# Mutating a minibinder against antibiotic biosynthesis monooxygenase

The target was an antibiotic biosynthesis monooxygenase from Herpetosiphonaceae.

Target sequence: MVVRLVRLKFAPEHVAEFLAFYAECEPTIRHQEGCLALSLLRETGDPTAFATWSTWESGRDLQRYRRSEFFRGFWPRVKSLLREPADAVSYDALTGDAIPDFHPQPTHGAQLTPLEVE

Starting binder sequence: NKKEKEFEEKIFKALIKIIKKIRKEIKKAAKKGKLNEKVIEKIHDKAYEQFEELAIEYGMSPSQYQKYDNILFDVVNDMIYAGMEEQKRKKQ

In silico complex, binder last:
Amino acid sequence: MVVRLVRLKFAPEHVAEFLAFYAECEPTIRHQEGCLALSLLRETGDPTAFATWSTWESGRDLQRYRRSEFFRGFWPRVKSLLREPADAVSYDALTGDAIPDFHPQPTHGAQLTPLEVE
Amino acid sequence: NKKEKEFEEKIFKALIKIIKKIRKEIKKAAKKGKLNEKVIEKIHDKAYEQFEELAIEYGMSPSQYQKYDNILFDVVNDMIYAGMEEQKRKKQ
Repeated sequence: MVVRLVRLKFAPEHVAEFLAFYAECEPTIRHQEGCLALSLLRETGDPTAFATWSTWESGRDLQRYRRSEFFRGFWPRVKSLLREPADAVSYDALTGDAIPDFHPQPTHGAQLTPLEVE
Repeated sequence: NKKEKEFEEKIFKALIKIIKKIRKEIKKAAKKGKLNEKVIEKIHDKAYEQFEELAIEYGMSPSQYQKYDNILFDVVNDMIYAGMEEQKRKKQ
């Protein structure tokens, strides 16, 4: 199980556009094969700084998503709104939530982010 | 430290060489109208294979590996996207 954290910092005038675009795209990301959880986070005290937190069944599933036709168009659009390059790191989950192997969690995302829906 | 900075510059220069090779392949395929999902997958595989060789050659730390993997992927993805848009425009 792999967790990917992507930190995104926007120009203030682009935040509303990002949020609208992300909301439009989130269902497609959430329903990618091997996507177990997806959350959008806002940095406490900085309304222009965000992160996406996603959980994948395997690194292969994450790679397939990143190579997808959807991601190919999604990511350049997000990048055009950033004030600085994105920062991304992947983690192997050593401990974590028990996600049933046949019961996906399509709603508010991970237990680690209490601010899961706007 | 000056030696770490020079080493990072060598890695970045080597990444640029990979990017230039991949750009040529994308442009060639797009010009022929052959930039499809099968070819795109092969382009990603080639870029990844060359990156893995570079990571071994330079002994990248885990943080360097993730940093430069993200940079390379990002540029390759942008080049593929631009190539597909150009190809689509010519077919219309």

Every structure and binding effect described here was predicted by computation rather than measured.

## Helices 2 and 3 of the binder

Round 1 introduced D78E in binder helix 3, where the aspartate formed a salt bridge with target K79. The variant was expected, if tested, to come out behind the running best, then the starting design. The glutamate kept the bridge, but binder D74 lost its hold on K79 and binder E41 its bridge to target R67, while binder F73 gained contact with R67. The longer acid probably disturbed the arrangement around the lysine.

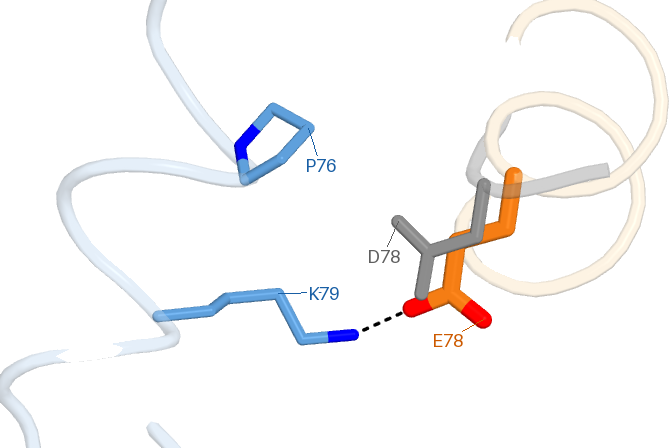
D78E near target P76 and K79, with the old side chain in gray, the new one in orange and target residues in blue. In every panel, a dashed line is a polar contact in that particular model; some don't hold up in repeat predictions, and the text doesn't count them.

Round 2 made E37A in helix 2, replacing a glutamate that paired with target R72 but also lay near the like-charged target E69. Following this mutation, the binder was predicted to bind more weakly. Alanine made no lasting contact with the target, although binder F73 reached target R67 and binder N77 bonded to the backbone of target R66. The salt bridge apparently outweighed any repulsion from E69.

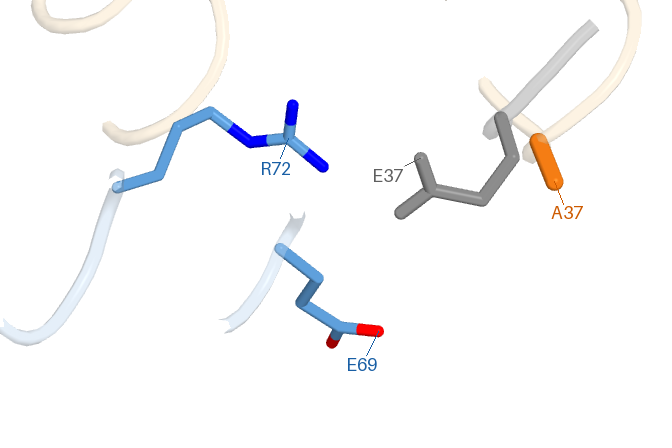
E37A with target E69 and R72.

In round 3, Q66N shortened a helix 3 glutamine that rested against target V89 and hydrogen-bonded to the backbone of target S90. The variant's computed affinity came out far behind that of the running best. Asparagine bonded to the backbone of target A88 instead. Binder E41 lost its bridge to target R67, and binder F73 traded target F71 for R67. Glutamine's reach to S90 probably helped seat the helix.

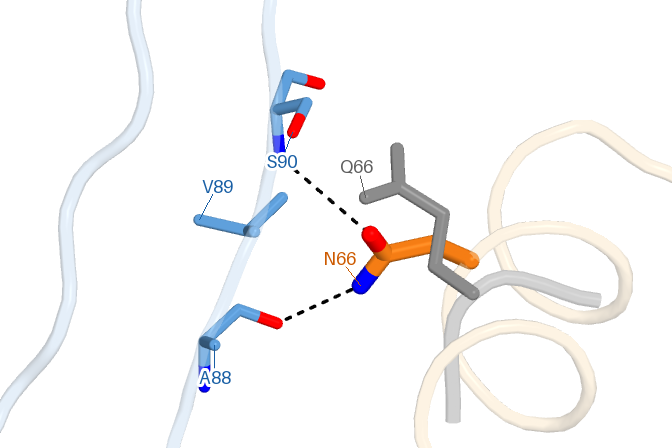
Q66N beside target A88, V89 and S90.

Round 4 applied Y48E to a helix 2 tyrosine that only grazed target R67. The variant was predicted to come out ahead and became the running best. The glutamate formed a salt bridge with R67, while the bridge between binder D69 and target R66 disappeared. An acid likely made better use of the nearby positive charge than the loosely placed ring had.

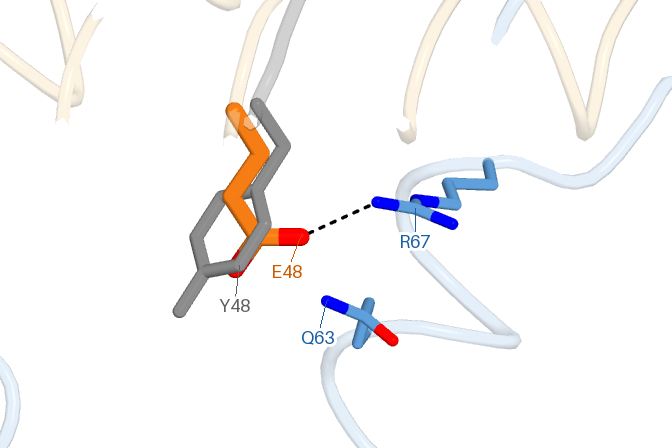
Y48E with target Q63 and R67.

## Along helix 3

Round 5 added Y81E to the Y48E design, replacing a helix 3 ring that lay against target R72. With this mutation, the binder was predicted to bind about as strongly as before, and the running best stood. The glutamate merely brushed R72 and formed no salt bridge. The ring's contact seemed dispensable, and placing an acid near an arginine did not ensure that they paired.

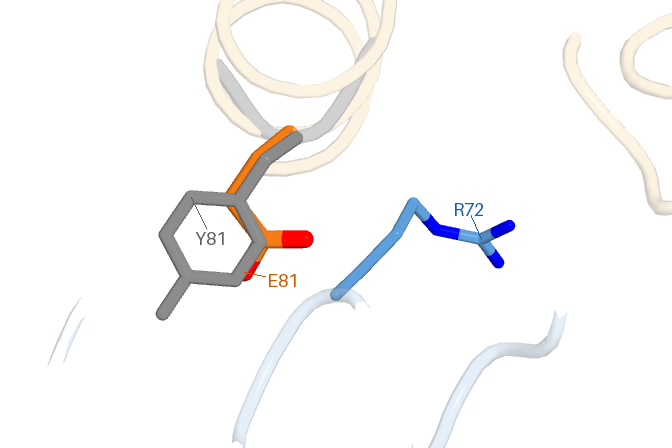
Y81E near target R72, with the old binder superimposed on the new pose.

In round 6, D74E lengthened an aspartate that hydrogen-bonded to target W75 and both leaned on and formed a salt bridge with target K79. Set against the running best, its modelled affinity fell behind. The glutamate kept the hydrogen bond and settled against W75, but lost K79. The shorter acid appeared better sized to engage both partners at once.

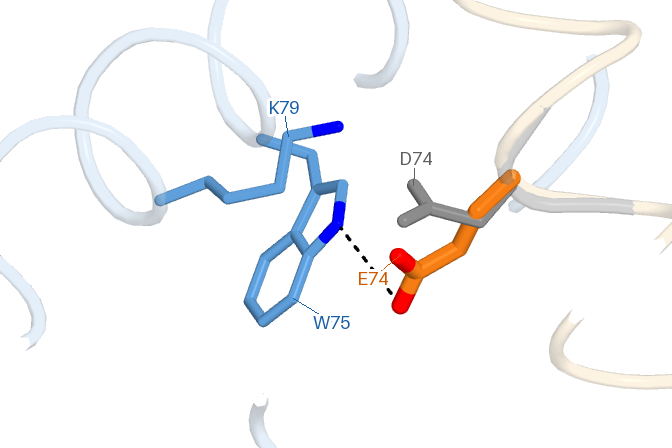
D74E with target W75 and K79.

Round 7 made Y81F, removing the hydroxyl from the tyrosine beside target R72. The variant was expected to test about level with the running best and was not carried forward. Phenylalanine preserved the contact with R72. Since keeping and losing the ring gave similar results, this position probably contributed little.

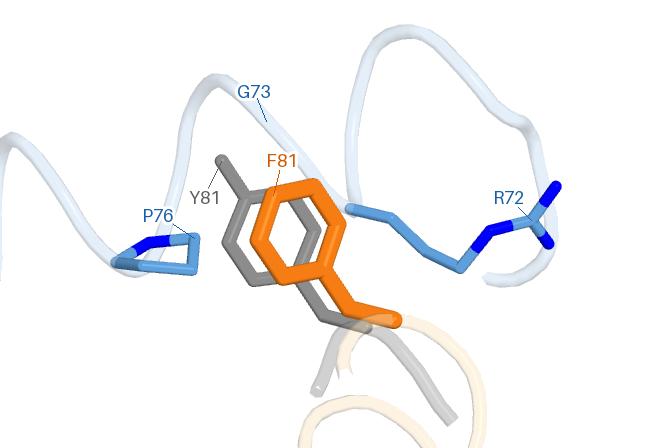
Y81F near target R72, G73 and P76.

Round 8 introduced D78N, exchanging the aspartate paired with target K79 for a neutral amide of similar size. Predicted binding weakened after this mutation. Asparagine made only glancing contact with target P76 and K79, while binder Y81 gained contact with target G73. Together with D78E, this suggested that the position needed both a negative charge and a short side chain.

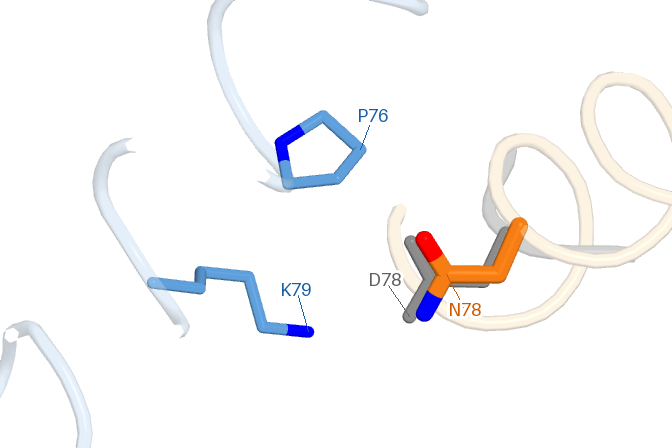
D78N beside target P76 and K79.

In round 9, Q66V replaced the glutamine that lay against target S90 and bonded to its backbone. The computed affinity dropped far below that of the running best. Valine, whose side chain cannot hydrogen-bond, scarcely reached target A88. Binder N70 also lost its bond to target R4, and binder D74 let go of target K79. As with asparagine, losing the S90 bond seemed to unsettle contacts farther along the helix.

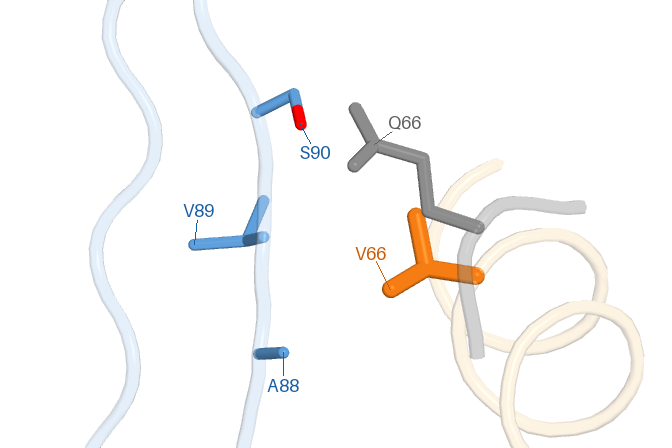
Q66V with target A88, V89 and S90.

## Binder position 73 and target R66

Round 10 made F73Y, adding a hydroxyl to the helix 3 ring that sat against target R66. The variant was predicted to finish far behind the running best. Tyrosine kept that contact, and R66 gained a salt bridge from binder D69 and a hydrogen bond from binder N70, while binder Y81 left target R72. These changes did not explain so large a decline, though the site may have lacked room for a longer side chain.

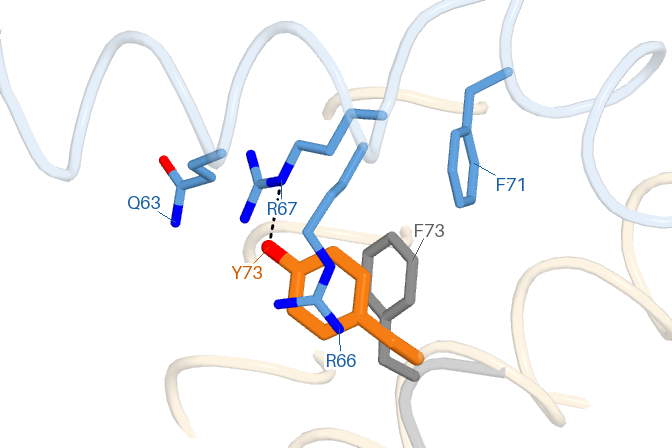
F73Y among target Q63, R66, R67 and F71.

Round 11 replaced the same phenylalanine, still resting on target R66, through F73E. Afterward, modelled binding was about as strong as before, and the running best was unchanged. The glutamate hardly met R66 and did not pair with it. Binder N70 gained a hydrogen bond to R66, while binder D74 lost its bond to target W75. The gains and losses may have cancelled, and an aromatic ring seemed unnecessary here.

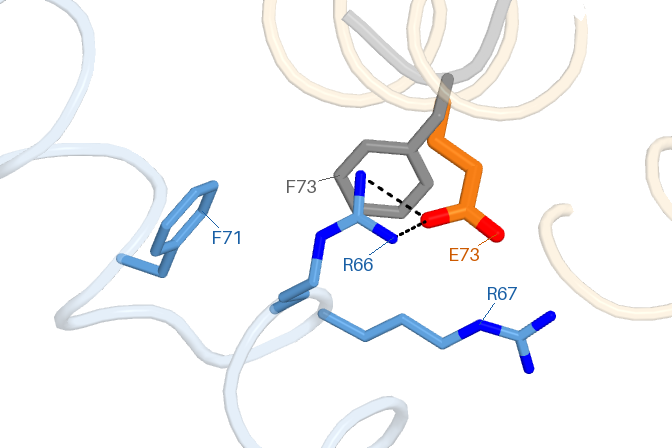
F73E with target R66, R67 and F71.

In round 12, F73V put a small, branched hydrophobic residue in place of the ring against target R66. Its predicted affinity came out ahead, and the design carrying Y48E and F73V became the running best. Valine stayed in contact with R66, which also gained the salt bridge from binder D69 and the hydrogen bond from binder N70. Those bonds had appeared with tyrosine too, so they could not alone explain the gain. More plausibly, valine kept a nonpolar contact without crowding the site.

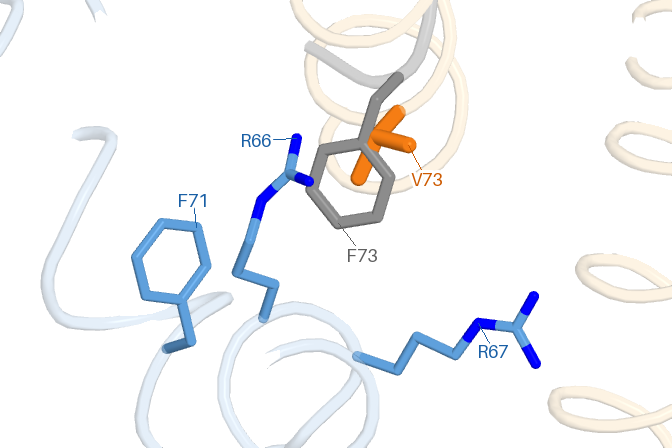
F73V with target R66, R67 and F71.

## Around target R67, R72 and K79

Round 13 introduced H44W in helix 2, where histidine lay against target R67. The variant was expected to come out behind the running best. Tryptophan maintained the contact, but binder D45 lost its salt bridge to R67, and binder E48 lost a hydrogen bond it had been making to target Q63. The larger ring probably interfered with these neighboring acids.

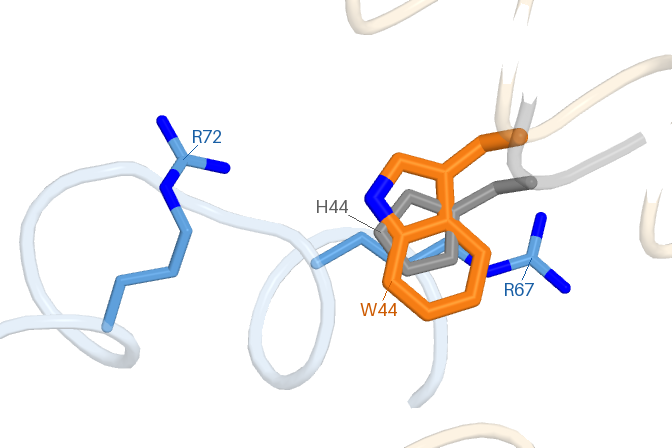
H44W near target R67 and R72.

Round 14 made D78Y, substituting an aromatic residue for the aspartate bridged to target K79. Following the mutation, the binder was predicted to hold the target more weakly. Tyrosine found no consistent partner on the target, so its extra surface apparently offered nothing in return for the lost charge pair.

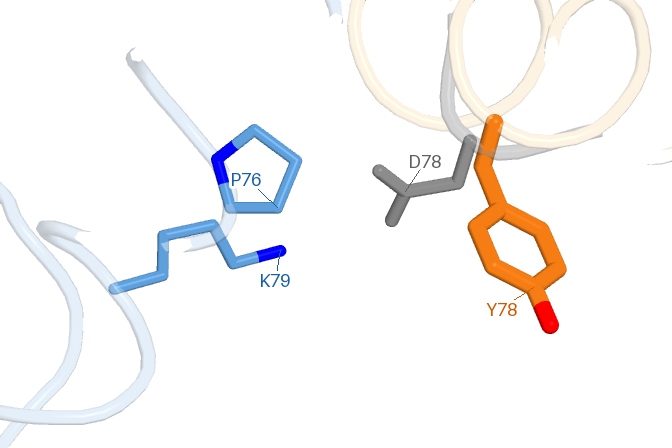
D78Y with target P76 and K79.

In round 15, E41D shortened a helix 2 glutamate that by then made only marginal contact with target R67. Its computed affinity came out about even with the running best, which was retained. Aspartate likewise just skimmed R67. With binder D45 and E48 already pairing with that arginine, the length of this acid probably mattered little.

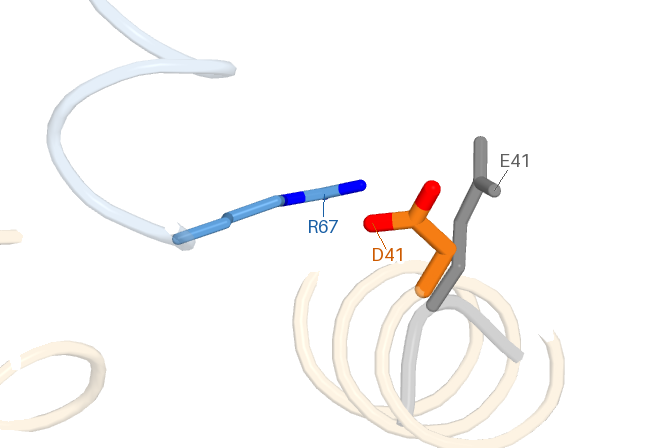
E41D beside target R67.

Round 16 applied D78L, placing a hydrophobic residue where aspartate paired with target K79. The variant was predicted to trail the running best. Leucine only lightly touched target P76, and binder D74 no longer lay against K79. Nonpolar contact seemed a poor substitute for the short acid.

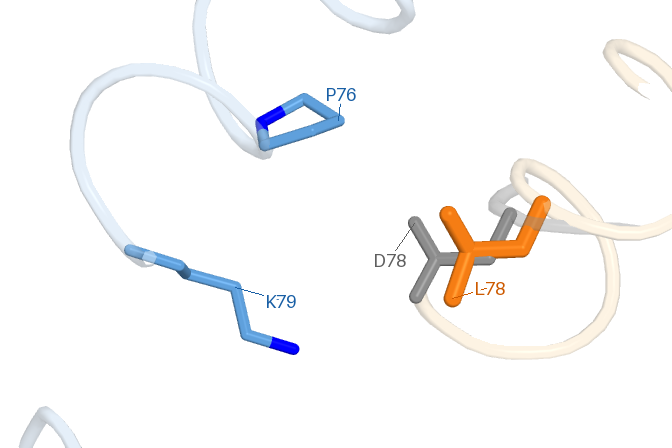
D78L with target P76 and K79.

Round 17 made N77D in helix 3, where asparagine hydrogen-bonded to the backbone of target R66 and rested against target R72. After this mutation, predicted binding was far weaker. Aspartate made only faint contact with target R66 and F71. Binder V73 lost R66 and binder I80 lost R72, although the backbone of binder H44 gained a bond to target R67. Asparagine had probably donated its hydrogen bond to a backbone carbonyl, which a charged aspartate could not do and would tend to repel.

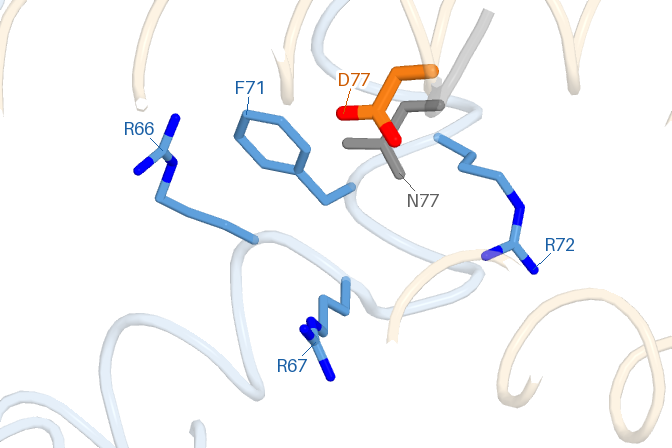
N77D among target R66, R67, F71 and R72.

In round 18, I80V trimmed a helix 3 isoleucine that lay against target R72. Its modelled affinity came out about even with the running best, and it was not adopted. Valine kept the contact, suggesting that the missing carbon had added little.

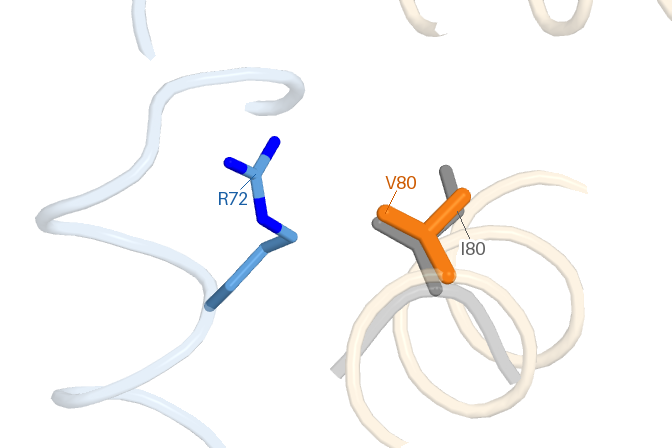
I80V beside target R72.

## The interface as a whole

The best design carried Y48E and F73V. It was predicted to bind better than the starting design, and its interface was modelled with confidence.

Final binder sequence: NKKEKEFEEKIFKALIKIIKKIRKEIKKAAKKGKLNEKVIEKIHDKAEEQFEELAIEYGMSPSQYQKYDNILVDVVNDMIYAGMEEQKRKKQ

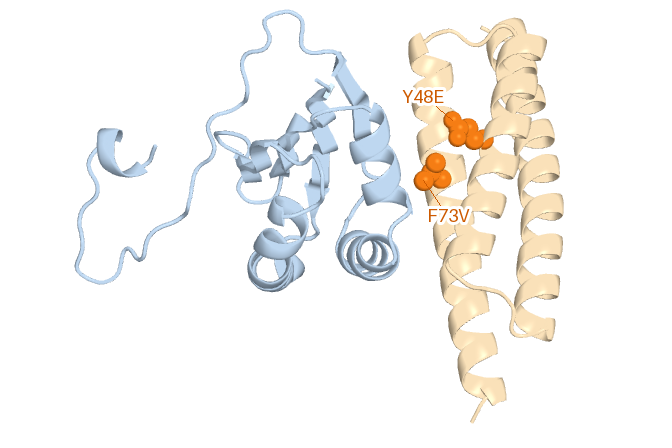
The final complex, with the target in pale blue, the binder in pale orange and the side chains that differ from the start as orange spheres.

The predictions favored precisely placed amides on binder helix 3: glutamine at 66 for the backbone of target S90, and asparagine at 77 for the backbone of target R66. Replacing either caused a large predicted loss. Binder N70, which bonded to target R4, R66 and A88, and binder D69, which paired with R66, were never varied.

The target's positive charges favored acids of suitable reach: binder E37 for target R72, binder E48 alongside the untested D45 for target R67, and short aspartates at binder 74 and 78 for target K79. Glutamate fared worse at both 74 and 78, as did every uncharged residue tried at 78. Acids brought no gain at binder 73 or 81 and were strongly disfavored at 77.

Against the target's arginines, the predictions favored modest bulk, with valine at binder 73 and histidine at 44, while binder positions 41, 80 and 81 tolerated the changes tried. The mutations to avoid were those that enlarged the rings at 44 or 73, disrupted the aspartate pair at target K79, or gave up the amides' hydrogen bonds to the target's backbone.